Side-chain preferences of a minibinder against a PIN domain-containing protein

An arginine projected from a helix of the target, a PIN domain-containing protein, offering both a charged tip and a nonpolar stem to a binding partner. It lay at the edge of a largely hydrophobic surface, which a 65-residue minibinder engaged with two helices. All structures and binding outcomes described here were computed predictions, not experimental measurements.

Target sequence: MATLVDTNVLVDVAVRDPVWLGWSRAALTRAAAEQPLLINPVIYAEFSVRYDDIETVDQLLPQSDFHREGLPWAAAFAAGVAFGRYRRTGGARERVLPDFMIGAHAAIRGYSILTRDPKGYRTYFPMVPLITPETHP

Starting binder sequence: SKAERDLEAAEERYRIMLRAYLKYIESARRAGRNDPDTRPLLGVLAEMVAEEARGVERARRRVAQ

The arginine, Arg85 of the target, initially touched Met17 in binder helix 1 and Met48 and Glu52 in helix 2. Each binder mutant was made from, and compared with, the best design so far, called the reference.

(1) Mutation of isoleucine 16 to proline was disfavored by the calculation. Ile16, in helix 1, had rested against target Arg88, and the mutant could not be placed on the target with confidence. Proline lacks a backbone amide hydrogen and may have distorted the helix as well as removing that contact.

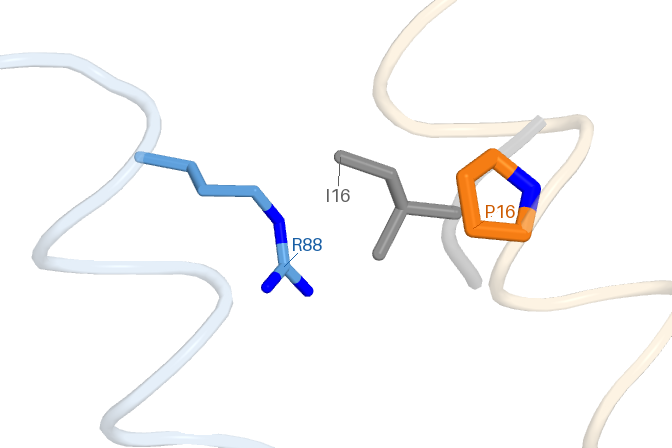
Isoleucine 16 to proline beside target Arg88, with the old side chain in gray, the new one in orange and the target in blue. Each close-up shows one of several predicted models, with close polar atoms joined by dashes; the discussion ignores those that don't recur across predictions.

(2) Changing aspartate 37 to glutamine sharply decreased predicted affinity. In helix 2, Asp37 had touched target Ala74 and formed a salt bridge with target Arg109. No reliable binding mode emerged for the mutant. Loss of the charge pair was a plausible cause, although glutamine is also longer and may have fitted poorly.

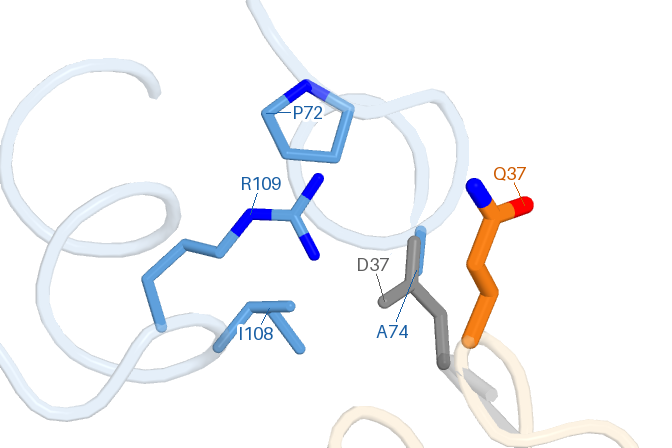
Aspartate 37 to glutamine, overlaid on the reference pose, with target Pro72, Ala74, Ile108 and Arg109.

(3) The glutamate 47 to tryptophan mutant was predicted to bind better. Glu47, in helix 2, had lain against the target loop residues Pro126 and Met127. Tryptophan kept these contacts and also reached target Tyr124, suggesting that a broad aromatic ring suited this mostly nonpolar patch better than a carboxylate. Elsewhere, binder Val44 lost contact with target Ala107, and binder Met48 with target Ala78. The mutant became the reference.

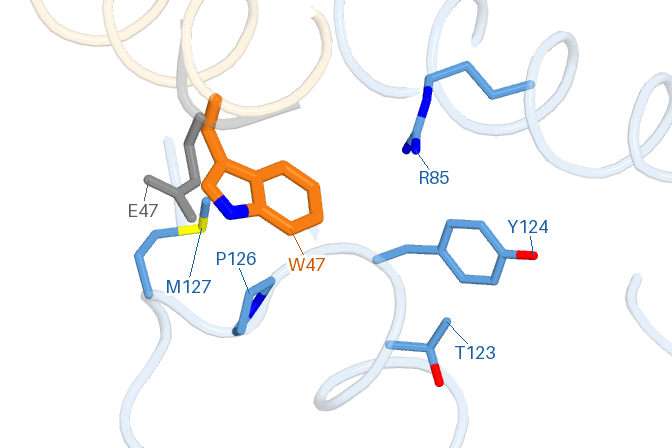
Glutamate 47 to tryptophan, with target Arg85, Thr123, Tyr124, Pro126 and Met127.

(4) Mutation of alanine 20 to isoleucine increased predicted affinity. Ala20, in helix 1, had made no persistent contact with the target, whereas isoleucine reached target Phe77 and Val81. The larger branched side chain probably filled unused space over this hydrophobic surface. Ile20 was carried forward with Trp47.

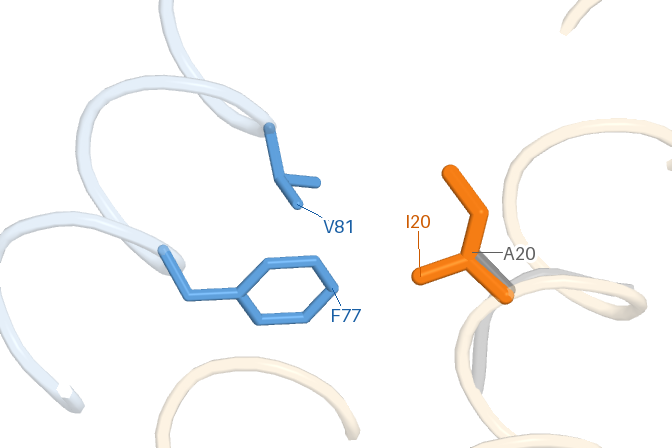
Alanine 20 to isoleucine, with target Phe77 and Val81.

(5) The leucine 45 to valine mutant was less likely to bind, by the model. Leu45 had met target Phe77 and Val81 from helix 2, but valine held no lasting contact with the target. It is one carbon smaller and apparently lacked the reach. Added packing between binder Glu52 and target Arg85 did not make up the difference.

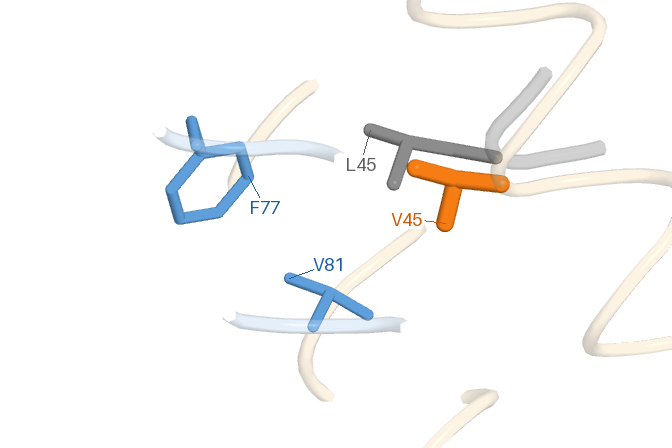
Leucine 45 to valine, with target Phe77 and Val81.

(6) Changing proline 40 to asparagine left predicted affinity about the same. Both residues lay against target Ile108 from helix 2, and asparagine added a hydrogen bond to its backbone. However, binder Arg13 lost contact with target Thr89, and binder Asp37 with target Ala74. These losses, or the cost of stripping water from an amide, may have offset the new bond. The reference kept Pro40.

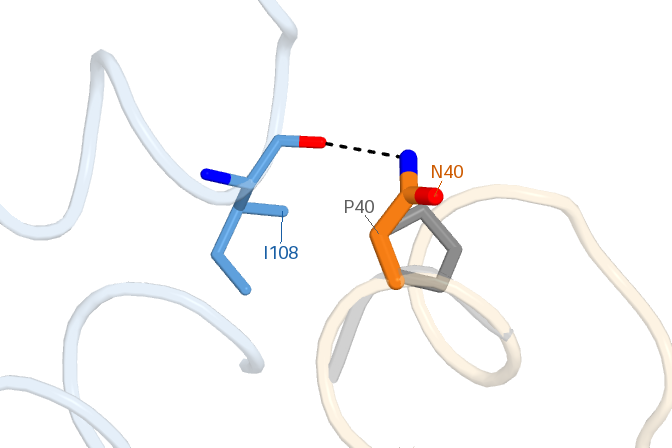
Proline 40 to asparagine, with target Ile108.

(7) A double mutant, isoleucine 16 to serine and glutamate 52 to aspartate, was predicted to bind worse. In helix 1, the small polar serine gave up the contact that Ile16 had made with target Arg88. In helix 2, aspartate preserved the salt bridge to target Arg85. The contacts pointed toward position 16, but neither mutation was tested alone, so their effects could not be separated.

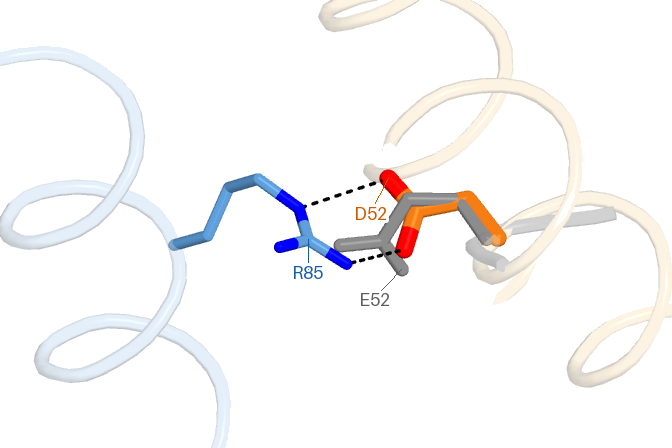
Glutamate 52 to aspartate, one mutation of the pair, with target Arg85.

(8) The combination of isoleucine 16 to glutamate and methionine 48 to glutamate was strongly disfavored by the calculation. Ile16 had contacted target Arg88, while Met48 had nestled against target Val81, Ala82 and Arg85. Although both new carboxylates might have paired with arginines, the model found no convincing complex. Placing charge where nonpolar side chains had packed was probably costly, though each mutation's share remained unknown.

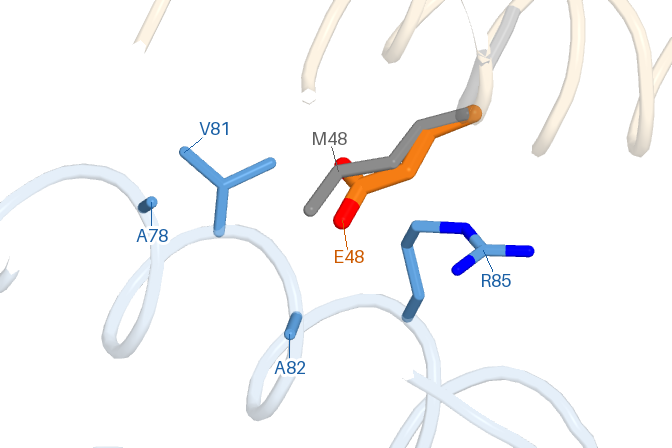
Methionine 48 to glutamate, overlaid on the reference pose, with target Ala78, Val81, Ala82 and Arg85.

(9) The methionine 17 to alanine mutant was far less likely to bind, by the model. Met17 had extended from helix 1 across target Val81 and Arg85, and without it the binder's placement became uncertain. Alanine is well suited to helices, so lost packing was a likelier explanation than a disrupted helix.

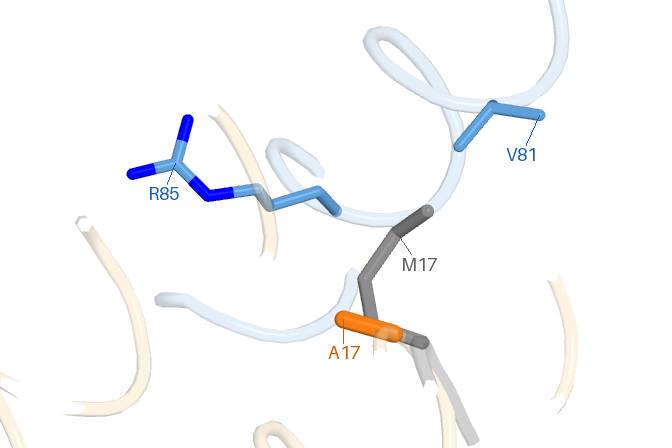
Methionine 17 to alanine, with target Val81 and Arg85.

(10) Mutation of isoleucine 20 to tryptophan greatly decreased predicted affinity. Tryptophan still touched target Phe77 but lost the contact with target Val81. Since isoleucine had also outranked alanine, this helix 1 position appeared to prefer an intermediate size, long enough to reach the surface yet more compact than a rigid indole ring.

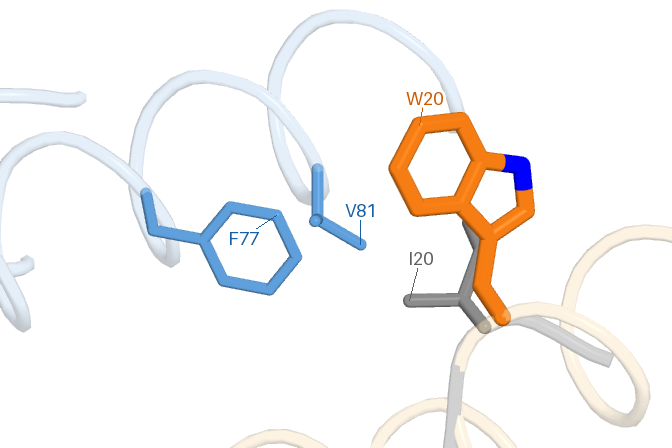
Isoleucine 20 to tryptophan, with target Phe77 and Val81.

(11) The methionine 48 to aspartate mutant was predicted to bind far worse. Methionine had covered target Val81, Ala82 and Arg85 from helix 2, and the mutant gave no dependable bound structure. A short, charged side chain was presumably a poor match for this largely nonpolar spot. Here, unlike in mutant 8, the effect could be assigned to position 48 alone.

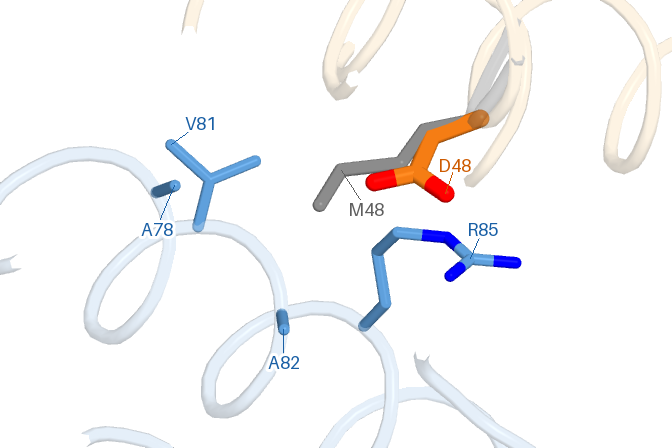
Methionine 48 to aspartate, overlaid on the reference pose, with target Ala78, Val81, Ala82 and Arg85.

(12) Changing methionine 48 to leucine was heavily disfavored by the calculation. Leucine retained contact with target Ala82 but not with Val81 or Arg85, although binder Glu52 gained packing against that arginine. Hydrophobicity alone thus seemed insufficient. Together with the aspartate result, this suggested that the site called for the long, flexible, unbranched chain of methionine.

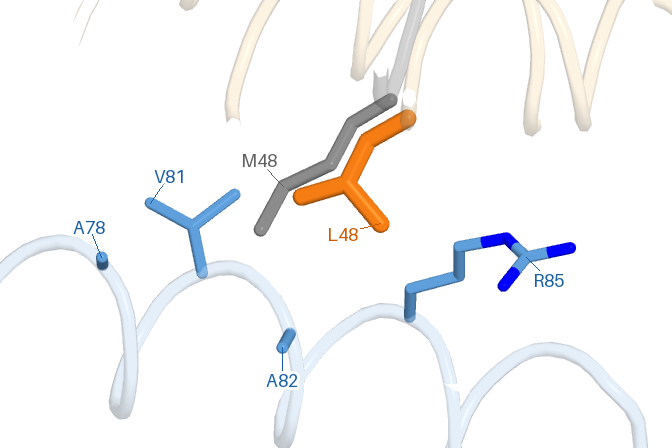
Methionine 48 to leucine, with target Ala78, Val81, Ala82 and Arg85.

(13) On mutation of leucine 41 to valine, predicted affinity decreased. Leu41, in helix 2, had sat among target Ala74, Phe77, Ala78 and Ile108, of which valine reached only Ala74. Binder Met17, Ile20 and Asp37 also lost contact with target Arg85, Phe77 and Ile108, respectively, while binder Tyr24 gained packing against Phe77 and binder Glu52 against Arg85. Such widespread changes suggested that leucine helped to seat both helices.

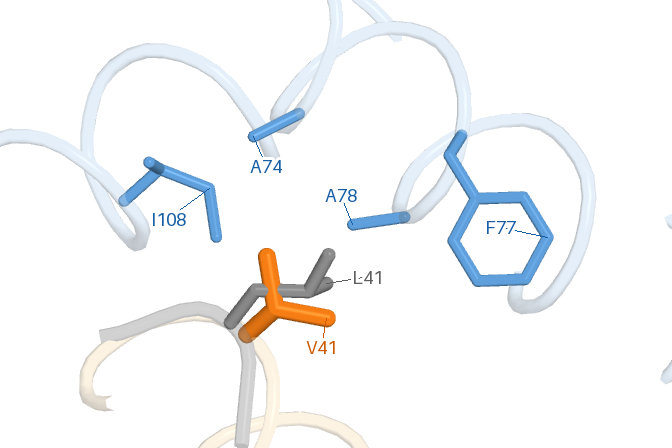
Leucine 41 to valine, with target Ala74, Phe77, Ala78 and Ile108.

(14) A double mutant, isoleucine 25 to arginine and glutamate 51 to aspartate, was favored by the calculation. Position 25, in helix 1, made no sustained target contact with either side chain. In helix 2, Glu51 had only grazed target Arg85, whereas Asp51 lay against it and formed a salt bridge, and binder Glu52 added packing against the same arginine. The shorter acid may have positioned its charge better, but a contribution from Arg25 could not be excluded. Both mutations entered the reference.

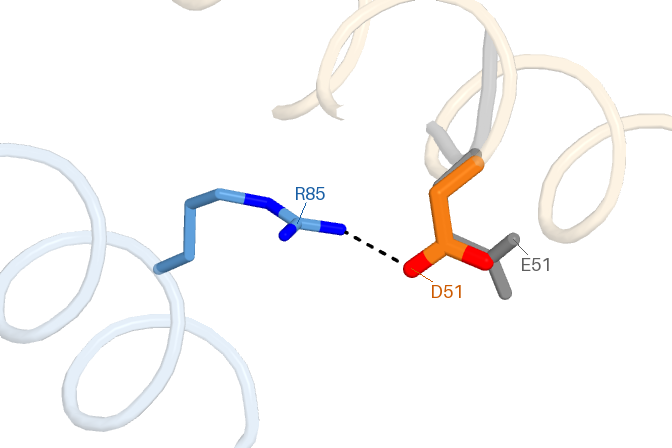
Glutamate 51 to aspartate, one mutation of the pair, with target Arg85.

(15) The arginine 13 to glutamate mutant was less likely to bind, by the model. From helix 1, glutamate kept the contacts with target Arg88 and Thr89 and added a salt bridge to Arg88. Meanwhile, binder Met17 and Asp51 lost their packing against target Arg85. The local contacts did not explain the outcome, but the new charge pair may have come at the expense of the fit around Arg85.

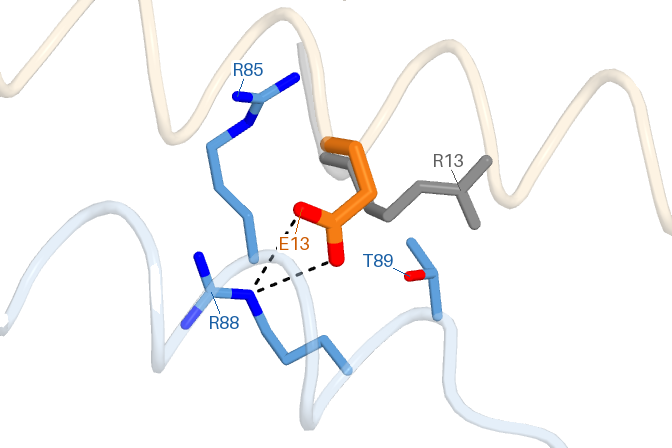
Arginine 13 to glutamate, with target Arg85, Arg88 and Thr89.

(16) Changing leucine 45 to glycine caused a large decrease in predicted affinity. The side chain that had covered target Phe77 and Val81 was gone, and the complex could not be modelled with confidence. The penalty exceeded that for valine, perhaps because glycine both offers no side-chain packing and tends to destabilize helices.

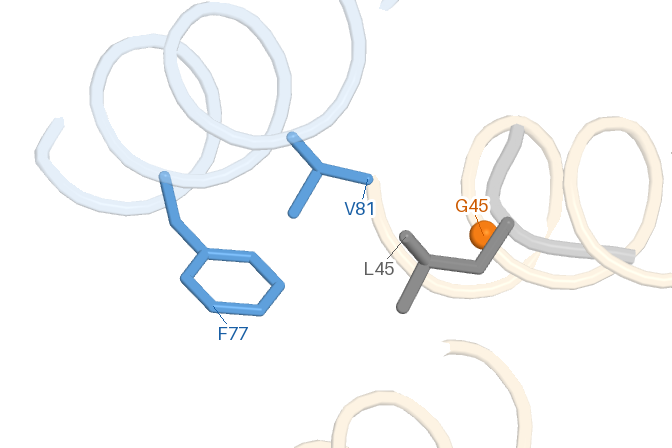
Leucine 45 to glycine, with target Phe77 and Val81.

Mutant 14 was the best design overall. It carried alanine 20 to isoleucine, isoleucine 25 to arginine, glutamate 47 to tryptophan and glutamate 51 to aspartate. Its interface was modelled with confidence, and it was predicted to bind far better than the starting design.

Final binder sequence: SKAERDLEAAEERYRIMLRIYLKYRESARRAGRNDPDTRPLLGVLAWMVADEARGVERARRRVAQ

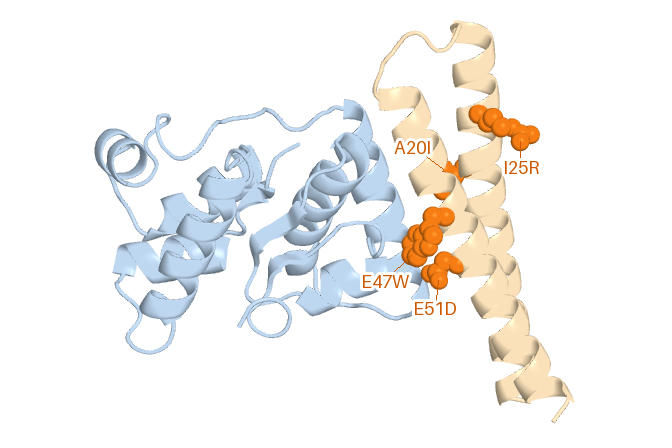
The whole final complex, with the target in pale blue, the binder in pale orange and the side chains that differ from the start as orange spheres.

Taken together, the predictions favored a binder that covered the target helix from Ala74 to Arg85 with closely fitted nonpolar side chains. Binder Met17, Ile20, Leu45 and Met48 converged on target Val81, while Leu41 bridged that helix and target Ile108. Among the residues tried, the preferences were for long, flexible methionines at 17 and 48, the reach of leucine at 41 and 45, and a medium-sized branched residue at 20. A large aromatic residue at 47 extended the interface across target Tyr124, Pro126 and Met127.

Around this core, the predictions favored binder Asp37 opposite target Arg109, and the best design presented Asp51 and Glu52 to target Arg85. Beside target Arg88, they favored keeping binder Ile16 and Arg13, while position 40 accepted proline or asparagine. The changes to avoid were shortening the core side chains, tryptophan at 20, an acid or leucine at 48, glutamine at 37, and helix-disrupting residues at 16 or 45. An added hydrogen bond or salt bridge did not ensure higher predicted affinity when packing was lost elsewhere.